The target is a putative gamma-glutamylcyclotransferase from an unclassified Nocardiopsis: MPAELFVYGSLTVHEVLRSILRREPGTRPGSARGWRVAAVRDRVYPALVAGGKTVHGLVLTDLGPTEWDQLDRFEAPAYDLVEIRLTDGSTAWTYVWGGTPDRISDDDWDRDRFCADELPRYLELTIAWCDSVRSSAPVDEDSP

The starting design is a 72-residue minibinder: VRVRPRRNLTIKDELYAIIFDAFQDAMVAMEEERKAANGGDEKKARLTSEEISAFPSLMQSLLEAVDKLLDQ

Backbone model:
Amino acid sequence: MPAELFVYGSLTVHEVLRSILRREPGTRPGSARGWRVAAVRDRVYPALVAGGKTVHGLVLTDLGPTEWDQLDRFEAPAYDLVEIRLTDGSTAWTYVWGGTPDRISDDDWDRDRFCADELPRYLELTIAWCDSVRSSAPVDEDSP
Amino acid sequence: VRVRPRRNLTIKDELYAIIFDAFQDAMVAMEEERKAANGGDEKKARLTSEEISAFPSLMQSLLEAVDKLLDQ
Repeated sequence: MPAELFVYGSLTVHEVLRSILRREPGTRPGSARGWRVAAVRDRVYPALVAGGKTVHGLVLTDLGPTEWDQLDRFEAPAYDLVEIRLTDGSTAWTYVWGGTPDRISDDDWDRDRFCADELPRYLELTIAWCDSVRSSAPVDEDSP
Repeated sequence: VRVRPRRNLTIKDELYAIIFDAFQDAMVAMEEERKAANGGDEKKARLTSEEISAFPSLMQSLLEAVDKLLDQ
């Protein structure tokens, strides 16, 4: 089975995905038991941590190696990539919190508030980040 | 359960993340300061279209400068 990515935070917003991947990826709904989508102190983006909740999100399919690398660069350095079991019995990778526990709030992350209040700024910075990463990438040595 | 270690990040990757967060923080802080100055009125606290475009542009310029310094 090709490796799939479960997302639960800003990557569930299709405009963000398109900016990073430069395409509409294949997606399906997914969920995972035993987790919590926590607010991160002083950040607008969330972290997945162990918890007693069912987390709902998207499963990204058909990601290529370059797309995995781009996502890893975007999520760096605060997260670890962990393989998890989804409620449908399938497996997927997901970004879980890799930093210190004191950065994790007791409050759950509020996706609706993020989309209403933070997304326009977050998206513009994401687009600028993507443009900068791509313009600074080494030229493929195998060109023409 | 498998855990894949974070990929080998370059110093450039780390600086990109720090700079992204700093610009997000600056934009949020500007709106919070304006909200306090305007009696909690979030509408008056919002960044203008020009400000929304100016912060990402400044960030991009800084990231390009970092690239030049680190890739020389």

The site centres on a target helix bearing R121, Y122, L125 and W129, beside target loops carrying R43, Y45 and P77. The binder's two helices cover this surface, while its N-terminal loop reaches target strand residues L81 and W93. All structures and effects on binding described here are computed predictions, not laboratory measurements. Mutations are always in the binder and are made in the parent sequence, the best design up to that point.

Design 1 carries R4F and Q60Y. R4, in the N-terminal loop, forms a salt bridge with target D72 and a backbone hydrogen bond with L81, while Q60 in helix 2 grazes target A128. The ranking is essentially unchanged, and the parent sequence stays. F4 lies against target W68, L81 and W93, and Y60 reaches S135, possibly offsetting the loop's lost polar bonds.

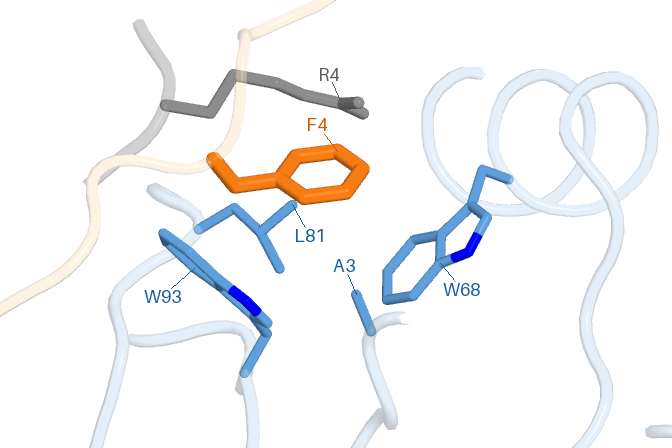
R4F beside target W68, L81 and W93 (blue), with the old side chain gray, the new one orange and the old binder overlaid on the new pose. Each close-up shows one of several predicted models, with close polar atoms joined by dashes; the text follows the consensus of the predictions, so the two can differ.

Design 2 combines R7Y, F20Y and E31R. Loop residue R7 touches target D72 and R73; in helix 1, F20 sits among target Y122, L125, T126 and W129, and E31 pairs with R121. The design ranks far lower and cannot be placed reliably. A hydroxyl in a nonpolar patch or a positive charge facing target R121 could be responsible.

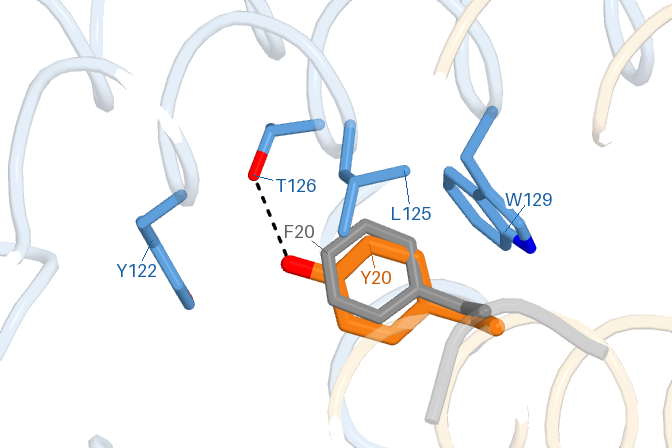
F20Y with target Y122, L125, T126 and W129.

Design 3 alters the loop through V1Q, V3R, R4N and R7D. V1 and V3 lie by target V82, R4 contacts D72, L81 and W93, and R7 touches D72 and R73. Predicted affinity stays about level, and the mutations are not kept. The pose shifts, with Q1 and R3 now bonding to the backbone of target E83 and L81. The loop may compensate by pairing with the strand in a different register.

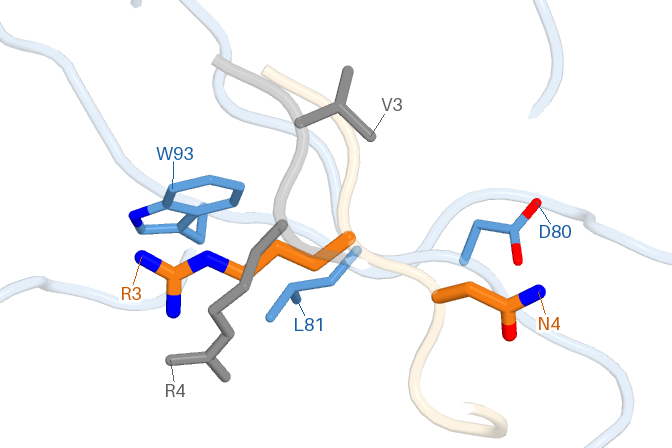
V3R and R4N near target D80, L81 and W93, with the old binder overlaid on the new pose.

Design 4 introduces N8R, T10S, Y16Q and D25G. Loop residues N8 and T10 have no lasting partners; in helix 1, Y16 contacts target W129, S132, V133 and S136, and D25 pairs with R43. Predicted affinity increases greatly, making this the parent sequence. R8 and S10 remain free, Q16 touches target V133, and G25 hardly reaches the target. Binder D21 gains a salt bridge to target R103, while Q24 meets target Y45 and V28 meets D42. Smaller side chains may let helix 1 settle differently, although no single mutation can be credited.

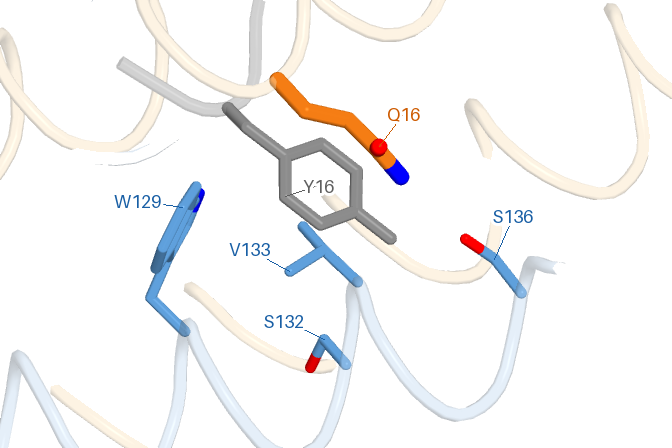
Y16Q with target W129, S132, V133 and S136.

Design 5 carries R2K, R4N and K12Y. R2 holds target E83 by a backbone bond and a salt bridge, R4 contacts L81 and W93, and K12 in helix 1 skims target S136. The modelled interaction gets much weaker. The loop's backbone bonds survive, but the pose shifts and salt bridges to target E83 and D69 disappear, which may contribute to the decline.

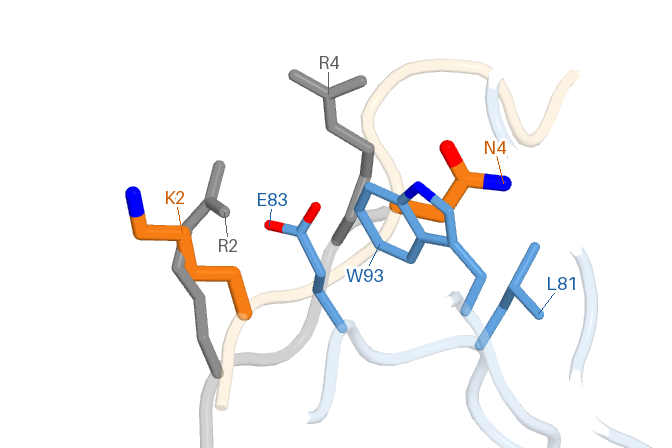
R4N and R2K with target L81, E83 and W93.

Design 6 makes V28L and E31Y in helix 1, where V28 rests on target D42 and R43 and E31 pairs with R121. It ranks lower. L28 additionally reaches target V44, but Y31 finds no consistent partner. The added nonpolar contact probably fails to repay the lost salt bridge.

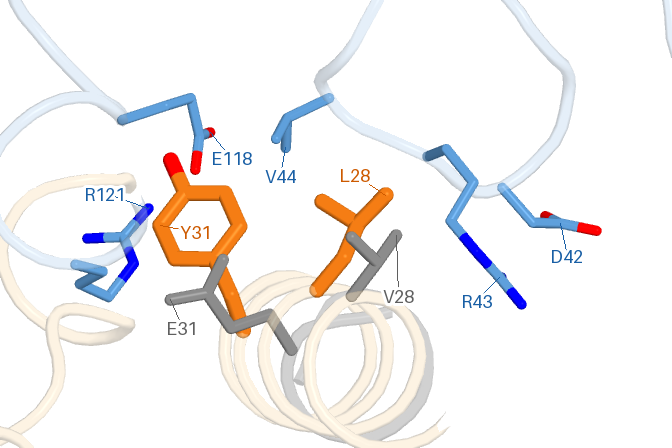
V28L and E31Y with target D42, R43, V44, E118 and R121.

Design 7 pairs R4L with Q16V. R4 bonds to the backbone of target L81 and leans on W93, and Q16 touches V133. The pair is predicted to destabilize the complex substantially. L4 touches target L81 without the hydrogen bond, and V16 moves to W129. A looser loop or valine's poor helix propensity could account for this.

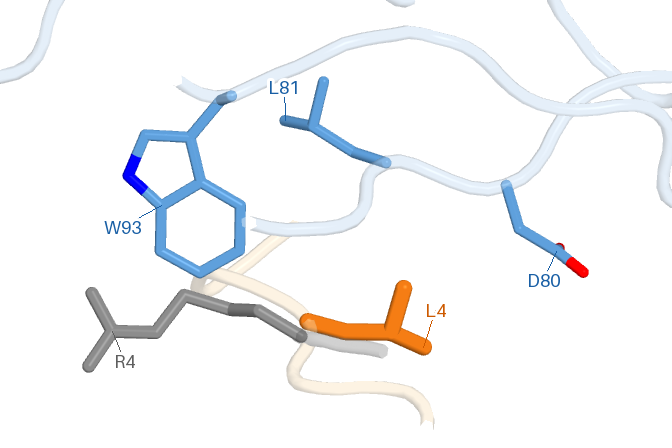
R4L with target D80, L81 and W93.

Design 8 contains M27E, V28N and F55I. M27 lies along target R121, V28 touches D42 and R43, and F55 in helix 2 only brushes target L125. The design ranks far lower. Its placement is too uncertain to assign contacts, though making two neighbouring hydrophobic residues polar may remove useful packing.

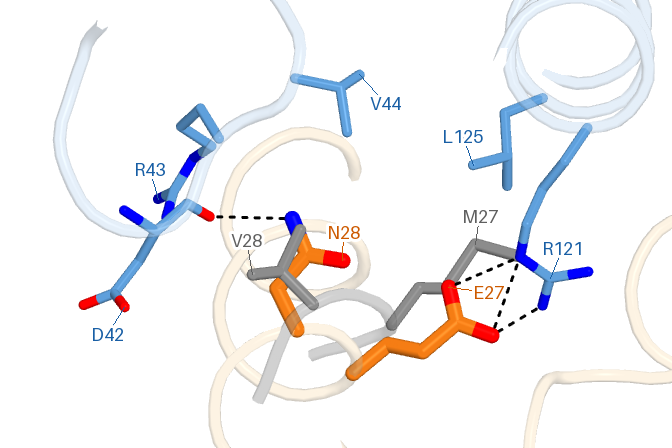
V28N and M27E with target D42, R43, R121 and L125.

Design 9 combines R4Y, at the contact with target L81 and W93, and L63A, where helix 2 meets target W129 and S132. It is expected to be a much weaker binder. Y4 preserves the strand contacts, whereas A63 loses touch with the target and binder P56 leaves target E124 and L125. Alanine may be too short to keep helix 2 seated.

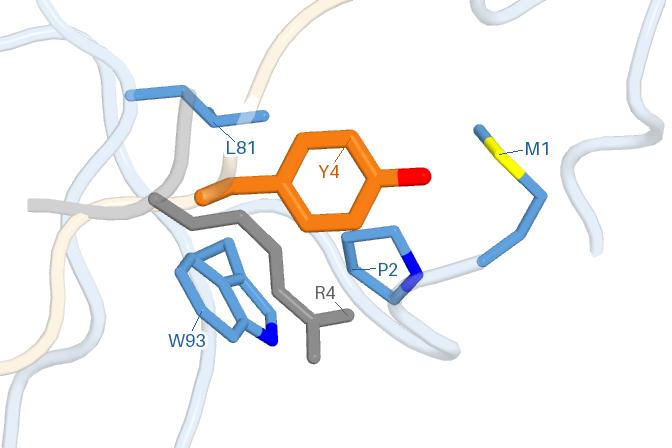
R4Y with target M1, P2, L81 and W93.

Design 10 introduces D21W and V28E. D21 in helix 1 forms salt bridges with target R43 and R103 and a hydrogen bond with Y45, while V28 touches D42 and R43. Predicted affinity decreases sharply. W21 lies against target Y45, P77 and A78, and E28 pairs with R121 but approaches the like-charged E118. Aromatic bulk appears a poor substitute for the aspartate's polar network.

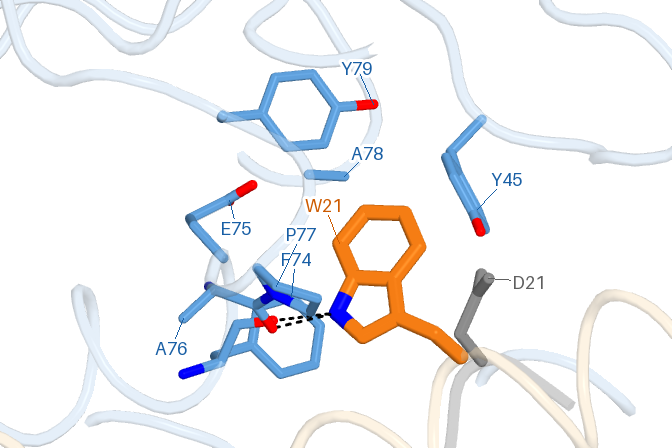
D21W with target Y45, F74, P77 and A78.

Design 11 carries R2P and M27Q. R2 bonds to target E83, and M27 rests on R121. The modelled interaction gets stronger, and this design replaces design 4 as the parent sequence. Q27 contacts both target R121 and L125, and binder Q60 gains a hydrogen bond to the backbone of target A128. The loop gives up its bonds to target E83 and L81, suggesting that strand pairing is dispensable here. Glutamine may suit a spot bordered by both charged and nonpolar groups.

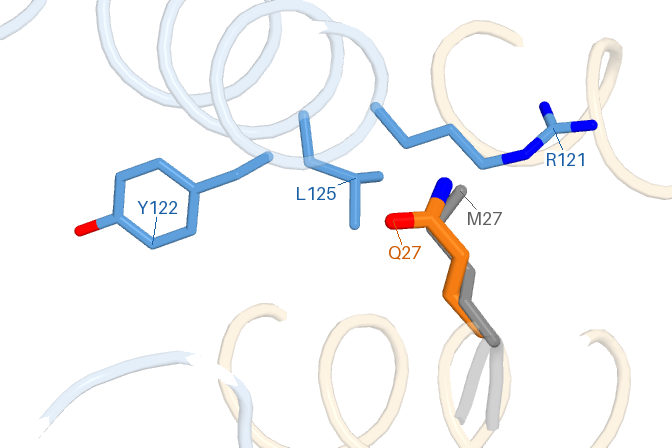
M27Q with target R121, Y122 and L125.

Design 12 makes V3I, F23Y and Q27L. V3 grazes target W93, F23 in helix 1 touches L125, and Q27 spans R121 and L125. The design ranks far lower. Y23 and L27 both meet target L125, but L27 misses R121, and binder F20 loses target F74 and T126. The mutations may together unsettle the centre of helix 1.

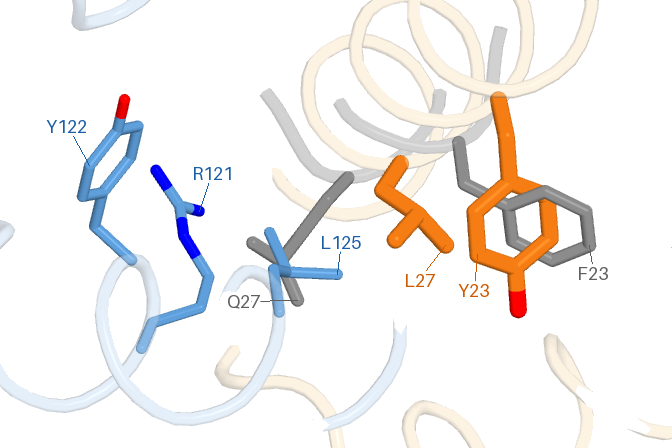
Q27L and F23Y with target R121, Y122 and L125.

Design 13 pairs D21N with S53E. D21 engages target R43 and Y45, and S53 in helix 2 hydrogen-bonds to R121. Predicted affinity decreases. N21 still hydrogen-bonds to target R43 but lacks the salt bridge and the Y45 bond, and E53 scarcely reaches R121. Asparagine is close to aspartate in shape, so charge probably matters at position 21, although S53E may share the cost.

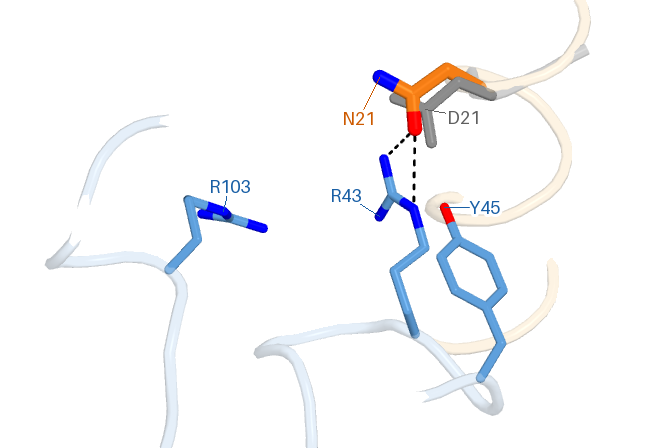
D21N with target R43, Y45 and R103.

Design 14 contains Q24M and L70Y. Q24 in helix 1 touches target Y45, while L70, near the end of helix 2, has no regular partner. The modelled interaction gets weaker. M24 extends to target Y122 and L125 and Y70 stays free, but binder I52 leaves target R121 and Q60 loses its bond to A128. The local gain may come at the expense of helix 2.

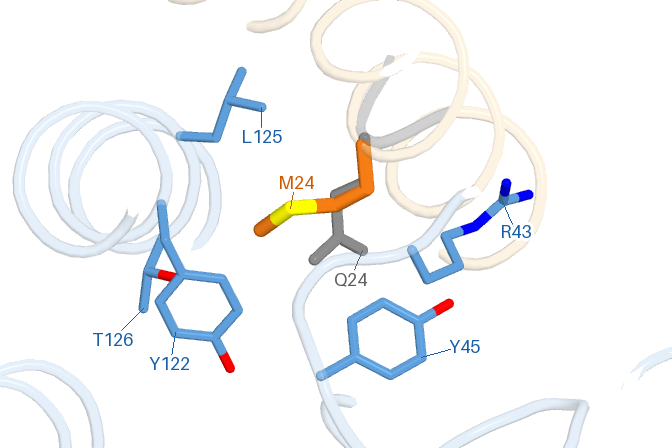
Q24M with target Y45, Y122 and L125.

Design 15 combines D13E, R46L and L70Y. D13 in helix 1 pairs with target R73, whereas neither loop residue R46 nor L70 holds a contact. Predicted affinity is about the same, and design 11 remains the parent sequence. E13 keeps the salt bridge while L46 and Y70 stay unengaged, suggesting that either acid can serve target R73.

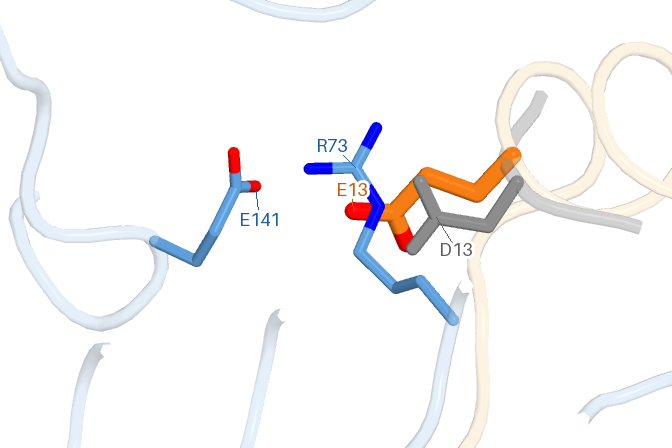
D13E with target R73 and E141.

Design 16 introduces F23M, I52D, P56L and Q60N. F23 touches target L125; along helix 2, I52 meets target R121, P56 meets E124 and L125, and Q60 bonds to A128. The ranking hardly moves, and the mutations are not retained. M23 and N60 largely withdraw, L56 keeps the proline's partners, and D52 forms a salt bridge with target R121. Gains and losses plausibly cancel.

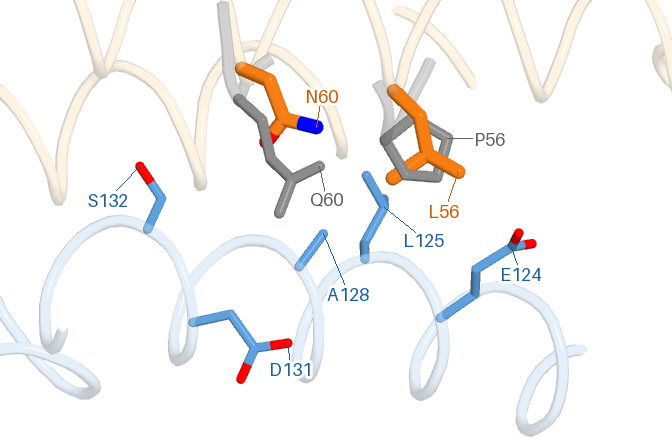
P56L and Q60N with target E124, L125, A128 and S132.

Design 17 carries R4F, D21I, Q27S and L63N. The original residues contact target W93, the R43 and Y45 pair, the R121 and L125 pair, and the W129 and S132 pair, respectively. The design ranks far lower, with no dependable binding geometry. Removing a charged anchor and a hydrophobic one together is a possible cause.

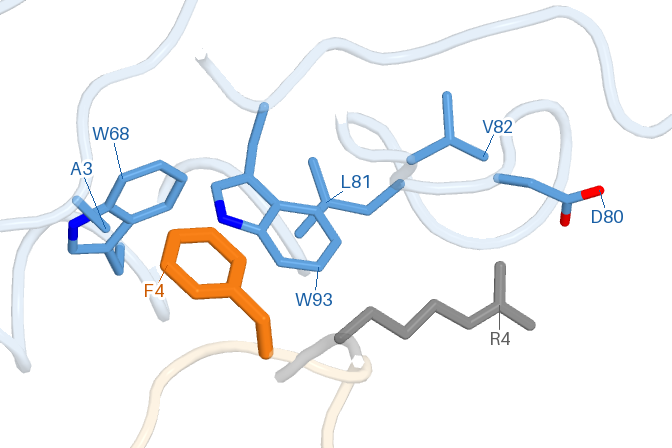
R4F with target W68, L81 and W93.

Design 18 makes V3R, F20L and Q24M. V3 skims target W93, F20 sits among F74, L125, T126 and W129, and Q24 touches Y45. The mutations are predicted to stabilize the complex and are kept. R3 is unengaged, L20 retains target F74, L125 and W129, and M24 covers Y45, Y122 and L125. Binder R46 also gains bonds to target D117 and E118. Because Q24M accompanies a lower rank in design 14, its value seems to depend on context: the smaller leucine one turn away may make room for it.

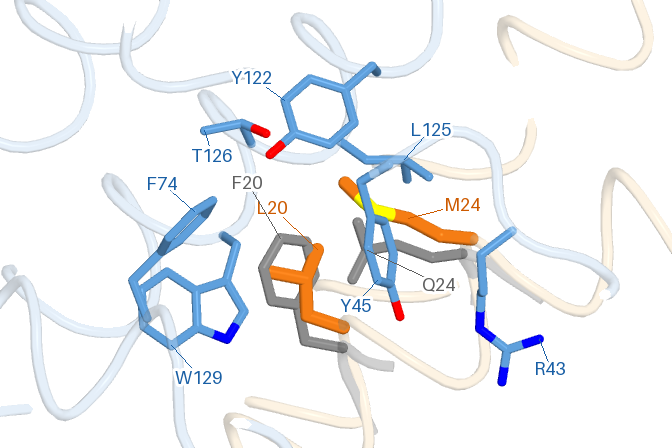
F20L and Q24M with target Y45, F74, Y122, L125 and W129.

Design 18 is the best overall, ranking far higher than the start with a confidently predicted interface. It carries R2P, V3R, N8R, T10S, Y16Q, F20L, Q24M, D25G and M27Q, and its sequence is: VPRRPRRRLSIKDELQAIILDAFMGAQVAMEEERKAANGGDEKKARLTSEEISAFPSLMQSLLEAVDKLLDQ

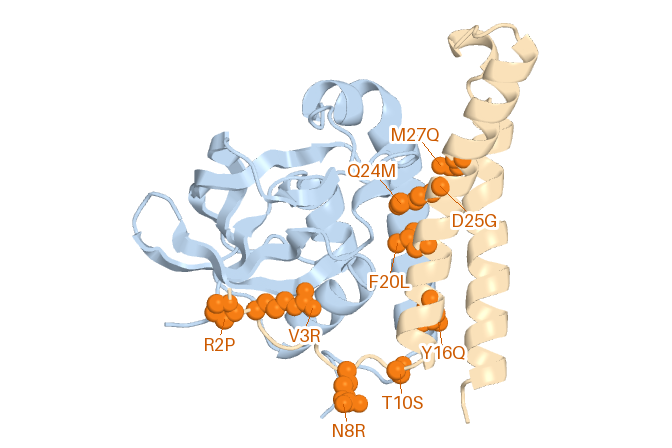
The whole final complex, with the target pale blue, the binder pale orange and side chains that differ from the start shown as orange spheres.

Against this target, the predictions favor a hydrophobic centre flanked by charge pairs. Binder L20, M24, M59 and L63 together cover target F74, Y122, L125 and W129, with leucine and methionine favored in combination at positions 20 and 24. Around them, the preferred binder has aspartate at 21 for target R43 and Y45, glutamate at 31 and glutamine at 27 for target R121, and either acid at 13 for target R73. Glutamine at 16 and glycine at 25 belong to the largest predicted gain, though their separate roles are unresolved. Binder positions 46, 52, 56 and 60 appear more tolerant.

Since mutations always come in groups, what to avoid is also an inference. The predictions disfavor removing the acids at binder positions 21 and 31, placing a small or polar residue at 63, and replacing V28. The N-terminal loop can forgo its backbone pairing with the target strand, but R4 is best retained, as every design replacing it after design 4 ranks far lower.